User: A cysteine at the start of a helix sits among aromatic and small nonpolar side chains of a nanobody designed against Arabidopsis thaliana glutaredoxin-C13.

Target: MDKVMRMSSEKGVVIFTKSSCCLCYAVQILFRDLRVQPTIHEIDNDPDCREIEKALLRLGCSTAVPAVFVGGKLVGSTNEVMSLHLSGSLVPLIKPYQSILY

Starting nanobody: QVQLQESGGGLVQAGGSLRLSCAASGGTGSISFMAWFRQAPGKAREFAAGILLSGGTTDYEDSVKGRFTISRDNAKNTMYLQMNSLKPEDTAVYYCAAVVLERPGGSGLKYFYAYWGKGTQVTVSS

Folding the sequences together gives this model.
């Protein structure tokens, strides 16, 4: 739990992923398209992978990955993020972290 | 519901080129993202290249940047991976994947689902 709280509190957009997860890459590329470079924590390479998964599920993710945090607050997994995007609510949430130079 | 069929794999010498194709058929949802993953012998399946269909934004795994190009032909509902300057370490089964936004029951609620092809073998000999 403490490790996930530290990892997710990094500035901007933080995404927990696995290397073989197609939905995870779709979410990553969406943020890049919206001119945000997320911090990626690829948990299948972390020795604490199982504990990180348990912590993410306890925080309310319906699946452990992708898990998206914006400004230290859990937004959710693929469906929650993409639903916010389709309704026009994602961009205002991430605007402080967008790069104008890219 | 969506079915993905890869083609274009084969045996090629190092330095050569191949073009992979992935044809998408079936389903009623909108494809939002398509990607190629690859699985080398004894390794986990890993991302190689992806394309976001709404704006055409692409992304590549670092080891293939500059050598591989992902593209899509919307008229044919087909995605391609042009693989140039192939190396023996590119040897893998290449899987097409798609993320599809669907409206079950026409309710207006949309959900994202991932679909996978069966894979196509690419072998690069030295």
């Amino acid at each position: 739990m403490d490790k996930v709280m530290r990892m997710s509190s990094e500035k901007g957009v933080v995404i927990f992923t696995k290397s073989s997860c197609c939905l995870c890459y779709a979410v990553q590329i969406l943020f890049r398209d919206l001119r945000v470079q997320p911090t990626i924590h690829e948990i299948d390479n972390d020795p604490d992978c199982r504990e990180i998964e348990k912590a993410l599920l306890r925080l309310g993710c319906s699946t452990a990955v992708p898990a998206v945090f914006v400004g230290g607050k859990l937004v959710g997994s693929t469906n929650e993020v993409m639903s916010l995007h389709l309704s026009g609510s994602l961009v205002p949430l991430i605007k402080p972290y967008q790069s104008i130079l890219y | 519901q969506v079915q993905l069929q890869e083609s274009g794999g084969g045996l090629v010498q190092a330095g050569g080129s191949l073009r992979l194709s992935c044809a998408a058929s079936g389903g009623t949802g909108s494809i939002s993202f398509m990607a190629w993953f690859r699985q080398a012998p004894g390794k986990a399946r890993e991302f190689a290249a992806g394309i976001l269909l709404s704006g055409g934004t692409t992304d590549y795994e670092d080891s293939v940047k500059g050598r591989f190009t992902i593209s899509r032909d919307n008229a044919k509902n087909t995605m391609y991976l042009q693989m140039n300057s192939l190396k023996p370490e590119d040897t893998a089964v290449y899987y097409c994947a798609a993320v599809v936004l669907e409206r079950p029951g026409g309710s207006g609620l949309k959900y994202f689902y991932a679909y996978w092809g069966k894979g196509t073998q690419v072998t690069v000999s030295s």

How do they meet?

Model: That is target Cys22, which touches binder Phe33, Phe37, Ala97, Val99 and Trp116. Numbering runs sequentially along each chain. All structures and outcomes here are model predictions, untested by experiment.

User: Each trial alters the working design, the best nanobody so far. Binder Leu53 has no steady contact, and Leu101 grazes target Leu86. Do isoleucine in place of Leu53 and glutamate in place of Leu101 give better predicted affinity?

Model: No, far poorer predicted affinity. No reliable pose emerges, so contacts cannot explain the loss.

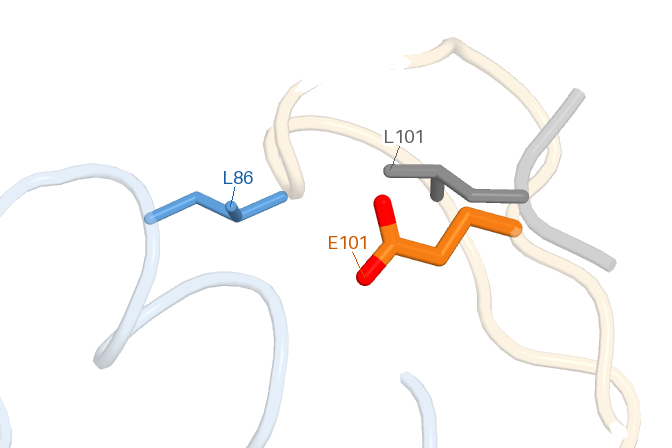
Glutamate in place of Leu101 near target Leu86, overlaid on the earlier pose, with the old side chain gray, the new orange and the target blue. These views use one predicted model apiece and draw its polar contacts as dashes; some don't hold up in repeat predictions, and the text doesn't count them.

User: Binder Phe33 lies against target Cys22, Tyr25, Ala26 and Ile29. Binder Phe112 touches target Thr78 and Met82, with a backbone hydrogen bond to Asn79. Predict the consequence of tyrosine in place of Phe33 and tryptophan in place of Phe112.

Model: Much weaker engagement is expected. The binder has no dependable placement, and the cause is unclear.

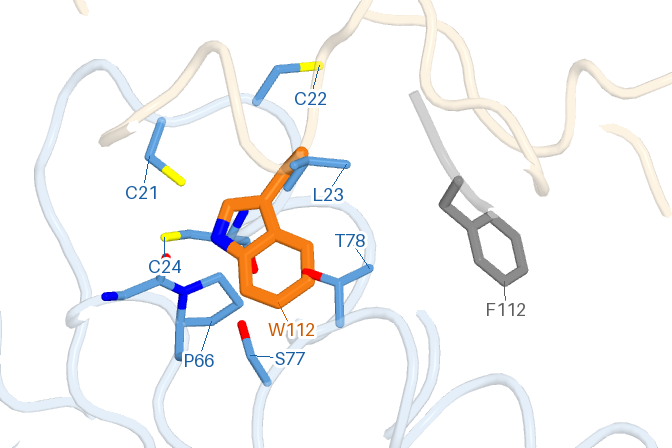
Tryptophan in place of Phe112, overlaid near target Cys22, Leu23 and Thr78.

User: Binder Thr57 touches target Ile29 and hydrogen-bonds to Asp33. With histidine in place of Thr57 and tryptophan in place of Leu101, does predicted binding match, exceed or fall short of the working design's?

Model: It falls far short, with no trustworthy pose. Losing threonine's hydrogen bond may contribute.

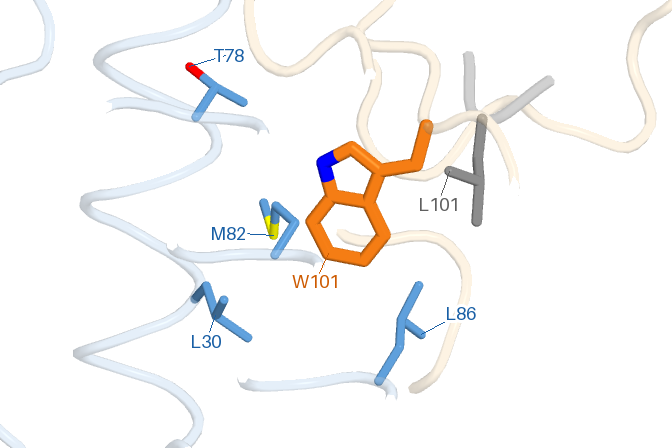
Tryptophan in place of Leu101, overlaid near target Met82 and Leu86.

User: Binder Ala97 and Val99 touch target Cys22, and the valine also reaches Leu23. Do asparagine in place of Ala97 and aspartate in place of Val99 improve predicted affinity?

Model: No, predicted affinity is far poorer and the pose uncertain. Burying polar groups against this nonpolar patch probably costs them favorable contact with water.

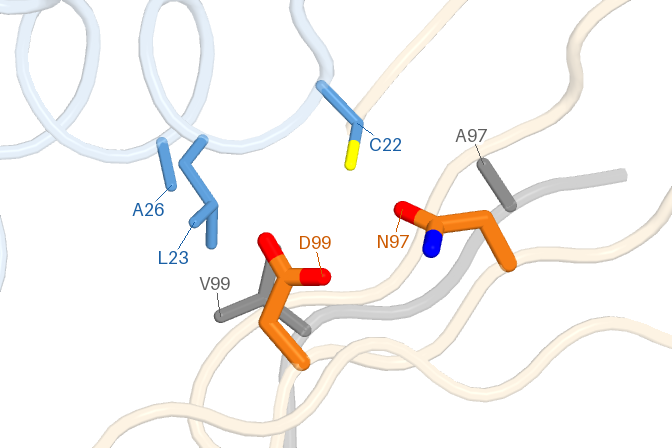
Asparagine in place of Ala97 and aspartate in place of Val99, near target Cys22 and Leu23.

User: Binder Thr58 has a backbone hydrogen bond to target Arg32. What should follow from valine in place of Thr58 and asparagine in place of Phe33?

Model: Much weaker predicted engagement, without a settled pose. Valine can still offer backbone bonds, so the missing ring seems the likelier cause.

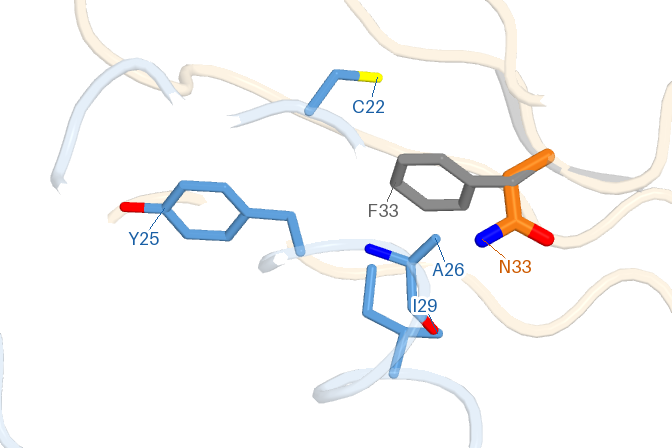
Asparagine in place of Phe33, overlaid near target Tyr25 and Ile29.

User: Binder Asp59 forms a salt bridge with target Arg32. Is predicted binding retained with proline in place of both Phe33 and Thr57, serine in place of Asp59 and leucine in place of Ala97?

Model: It falls far short, and placement is unreliable. A ring, a hydrogen-bonding hydroxyl and a charge disappear together, and any could matter.

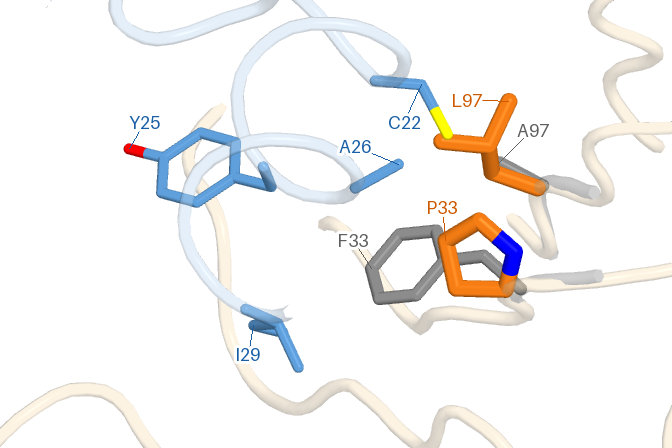
Proline in place of Phe33 and leucine in place of Ala97, overlaid near target Cys22 and Tyr25.

User: Binder Leu52 touches target Ile29 and Asp33, while binder Tyr111 and Ala114 meet target Asn79 and Leu23, respectively. Does predicted affinity improve with methionine in place of Phe33, arginine in place of Leu52, tryptophan in place of Tyr111 and glycine in place of Ala114?

Model: No, it is far poorer, with no credible pose. Nonpolar packing along the target helix may suffer at several points.

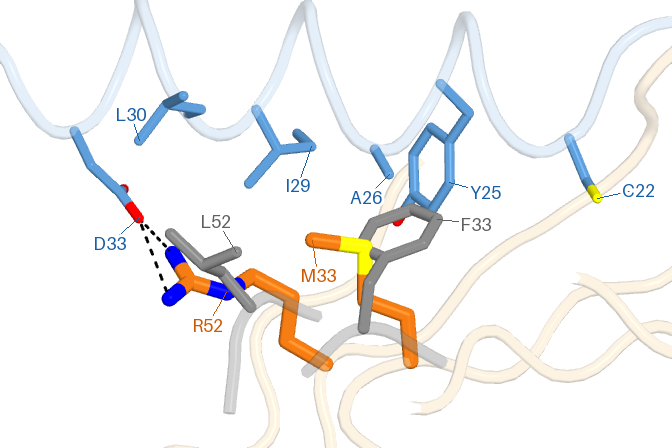
Methionine in place of Phe33 and arginine in place of Leu52, near target Ile29 and Asp33.

User: Binder Gly50 brushes target Ile29. Predict the effect of arginine in place of Gly50, glycine in place of both Phe33 and Tyr111, and proline in place of Ala114.

Model: Far weaker engagement is expected, with the pose unresolved. Two rings vanish, and arginine may crowd the space glycine leaves.

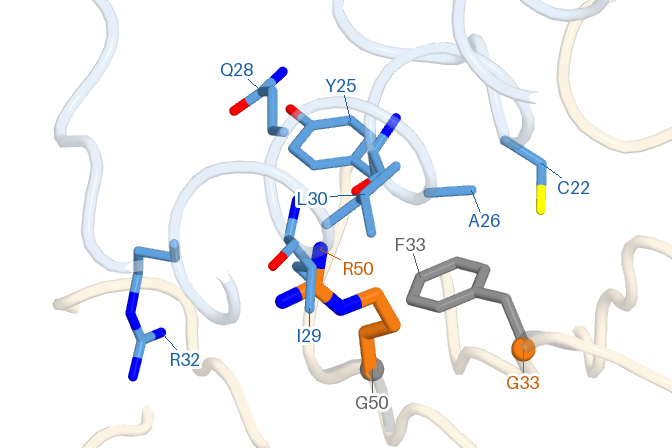
Glycine in place of Phe33 and arginine in place of Gly50, overlaid near target Tyr25 and Ile29.

User: How does predicted binding compare with valine in place of both Gly50 and Leu101, tyrosine in place of Phe112 and phenylalanine in place of Ala114?

Model: It falls far short of the working design's, with no reliable placement. Added bulk at two small positions could be responsible.

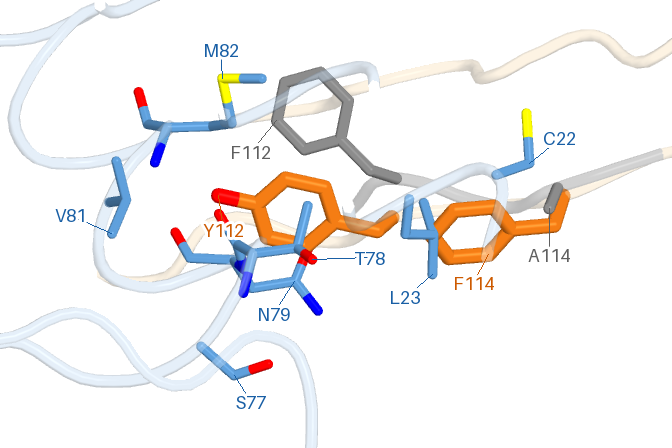
Tyrosine in place of Phe112 and phenylalanine in place of Ala114, overlaid near target Leu23 and Met82.

User: Do methionine in place of Phe33 and tryptophan in place of Ala97, both beside target Cys22, give better predicted affinity?

Model: No, much poorer, and the model cannot place the binder confidently. Tryptophan may overfill alanine's space, while methionine lacks a flat packing face.

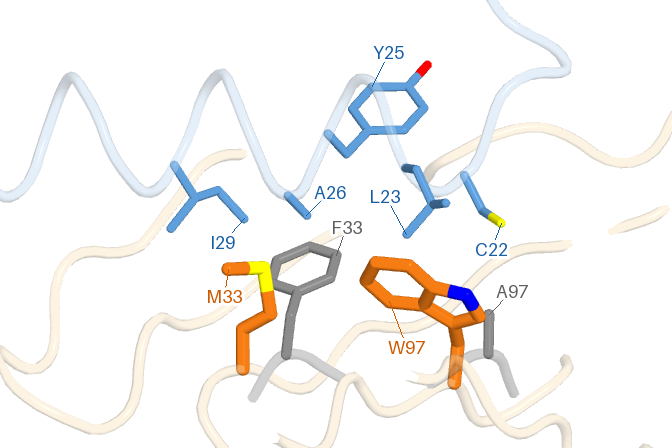
Methionine in place of Phe33 and tryptophan in place of Ala97, near target Cys22 and Tyr25.

User: Predict engagement with valine in place of Phe33, glutamate in place of Val99, histidine in place of Tyr111 and asparagine in place of Phe112.

Model: Probably far weaker, with no dependable modelled pose. Nonpolar cover is plausibly lost around both target Cys22 and Met82. The starting nanobody remains the working design.

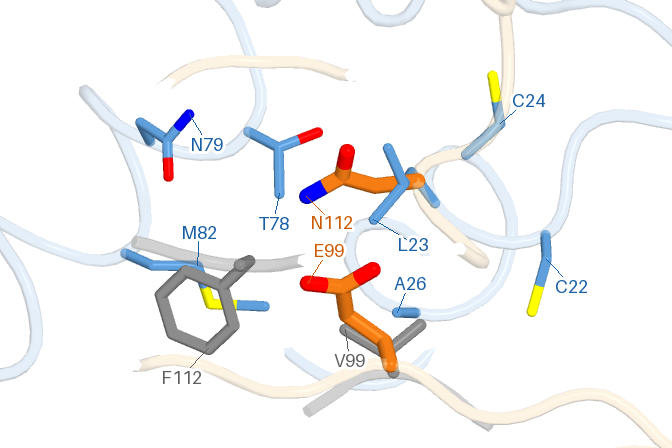
Asparagine in place of Phe112 and glutamate in place of Val99, overlaid near target Leu23 and Met82.

User: Binder Gly55 has no steady contact, and Ala114 rests on target Leu23. With serine in place of Gly55 and aspartate in place of Ala114, does predicted binding match, exceed or trail the working design's?

Model: It exceeds it, and both substitutions carry forward. Binder Ser55 hydrogen-bonds to target Asp33, and binder Asp114 keeps the Leu23 contact, although binder Phe112 leaves target Thr78. A hydroxyl donating to a carboxylate plausibly helps, but neither substitution is tested alone.

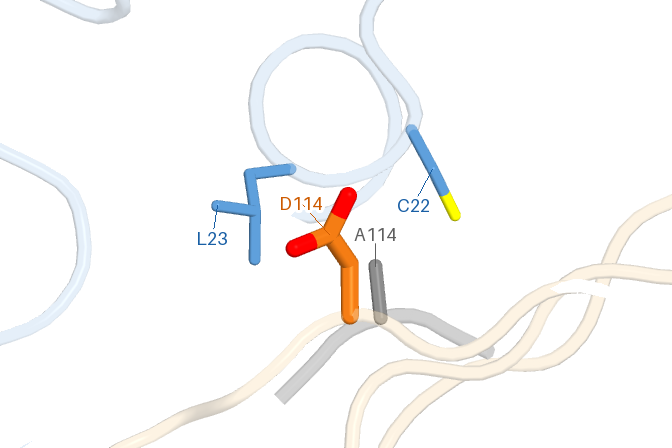
Aspartate in place of Ala114, near target Cys22 and Leu23.

User: Binder Ser32, Leu101 and Tyr113 only skim target Met82, Leu86 and Leu23, respectively. Does predicted affinity improve with phenylalanine in place of Ser32, tyrosine in place of Phe33, methionine in place of Leu101 and aspartate in place of Tyr113?

Model: Yes, predicted affinity is better, and all four join the working design. Binder Phe32 reaches target Leu30 and Met82, Tyr33 keeps the old ring's partners, and the other two remain marginal. Binder Val99 gains target Ala26 and binder Phe112 regains target Thr78, while some contacts with target Ser20, Leu30 and Asp33 lapse elsewhere. The new ring spanning two nonpolar side chains may explain the gain, though its effect is not isolated.

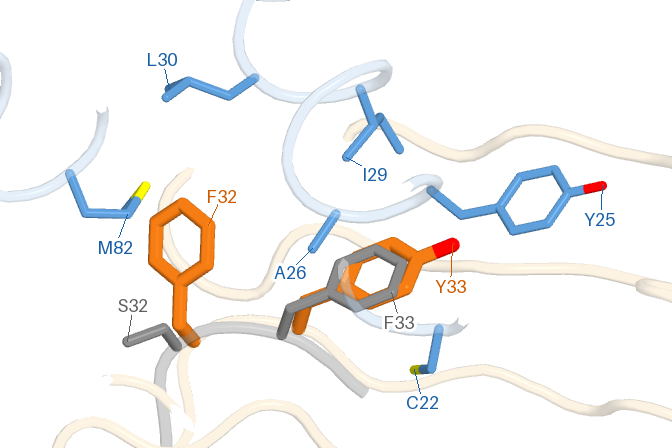
Phenylalanine in place of Ser32 and tyrosine in place of Phe33, near target Tyr25, Leu30 and Met82.

User: Binder Leu52 touches target Ile29 and Asp33, and binder Phe112 now covers target Thr78, Met82 and Leu86. Predict the consequence of valine in place of Leu52 and glutamate in place of Phe112.

Model: Weaker engagement is expected, so neither is kept. Binder Val52 touches only target Ile29, and Glu112 keeps just the backbone bond to target Asn79. Binder Met101 settles against target Met82, His85 and Leu86, apparently without making up for the lost packing.

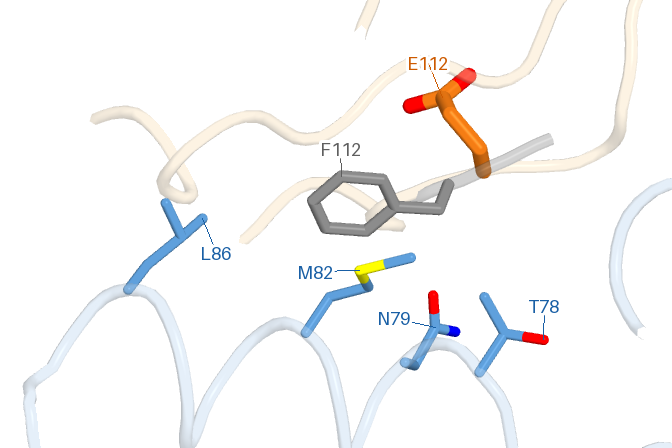
Glutamate in place of Phe112, near target Thr78, Asn79, Met82 and Leu86.

User: Binder Lys110 grazes target Leu86. With proline in place of Lys110 and tryptophan in place of Phe112, how does predicted binding compare with the working design's?

Model: It exceeds it, and both are kept. Binder Trp112 retains the backbone bond and lies across target Asn79, Met82, Ser83 and Leu86. Binder Pro110 stays peripheral, and Asp59 loses packing against target Arg32 but keeps the salt bridge. The broader ring may cover this helix better, and proline may stiffen the loop. Binder Tyr33 and Trp112 fare badly as a pair in the starting design, so their value seems to depend on the surrounding substitutions.

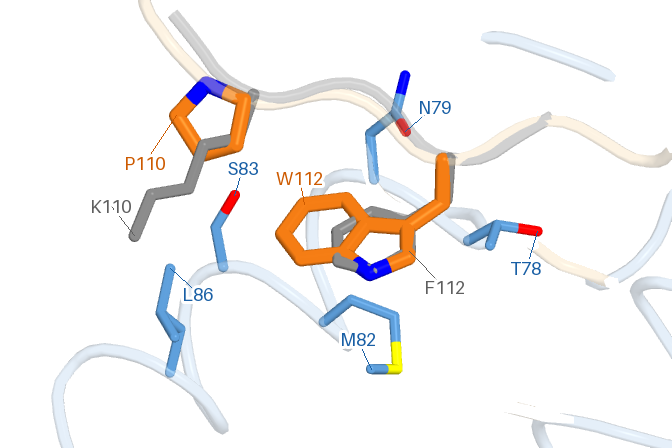
Tryptophan in place of Phe112 and proline in place of Lys110, with target Asn79, Met82, Ser83 and Leu86.

User: Binder Ser30 and Leu109 lack steady target contacts. Do lysine in place of Ser30 and glutamate in place of Leu109 improve predicted affinity?

Model: No, it is about equal, and neither is kept. The new residues also make no lasting contact, which probably explains it.

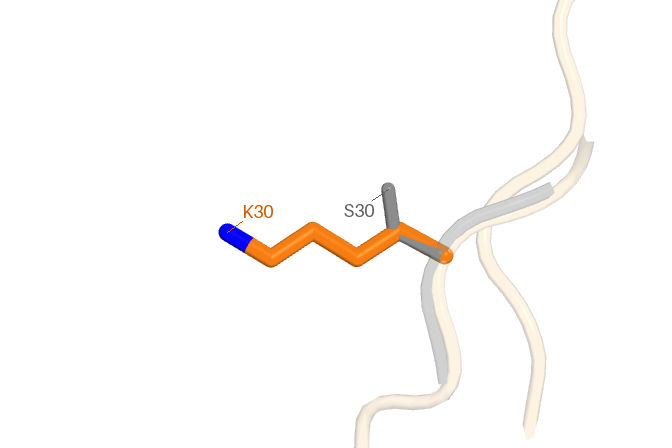
Lysine in place of Ser30, with no target residue close enough to draw.

User: Binder Phe32 touches target Ala26, Leu30 and Met82, binder Val99 meets target Cys22, Leu23 and Ala26, and binder Tyr111 now only brushes target Asn79. Predict engagement with leucine in place of Phe32, isoleucine in place of Leu52, asparagine in place of Val99 and aspartate in place of Tyr111.

Model: Much weaker engagement is predicted, without a reliable pose, so the working design stands. Every polar replacement for binder Val99 accompanies a large loss, suggesting a need for nonpolar packing, though none comes alone.

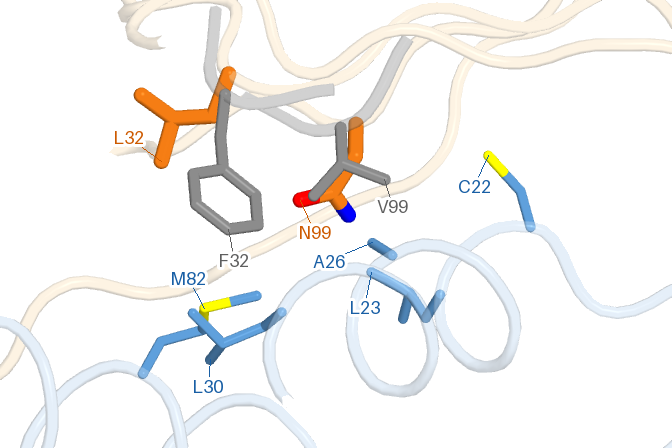
Asparagine in place of Val99 and leucine in place of Phe32, near target Cys22, Ala26 and Met82.

User: Which design is best overall?

Model: The one carrying Phe32, Tyr33, Ser55, Met101, Pro110, Trp112, Asp113 and Asp114. Its predicted binding is far better than the starting nanobody's, and its interface is confidently modelled.

Final nanobody: QVQLQESGGGLVQAGGSLRLSCAASGGTGSIFYMAWFRQAPGKAREFAAGILLSSGTTDYEDSVKGRFTISRDNAKNTMYLQMNSLKPEDTAVYYCAAVVMERPGGSGLPYWDDYWGKGTQVTVSS

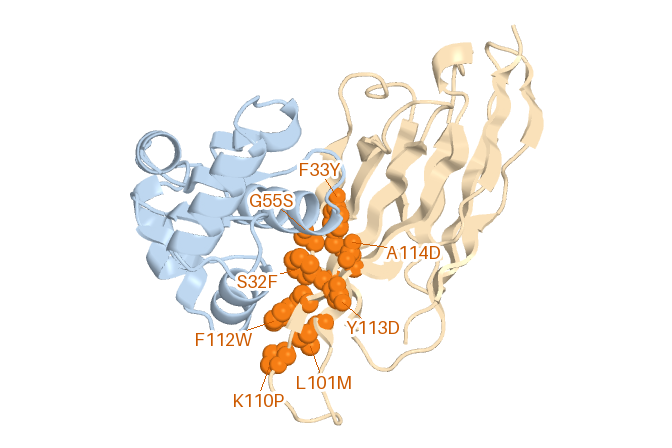
The final complex, with the target pale blue, the binder pale orange and substituted side chains as orange spheres.

User: What does this target want from a binder?

Model: The predictions favor nonpolar cover around target Cys22, Leu23 and Tyr25: an aromatic ring at binder position 33, compact Ala97 and Val99, and framework Phe37, Phe47 and Trp116. They also favor broad rings at binder positions 32 and 112, both meeting target Met82. At the polar edge, binder Ser55 and Thr57 offer hydroxyls to target Asp33, binder Asp59 pairs with target Arg32, and binder Leu52 covers target Ile29.

They argue against removing the ring at binder position 33 or 112, enlarging Ala97 or making Val99 polar. Because every trial combines substitutions, each of these preferences remains an inference.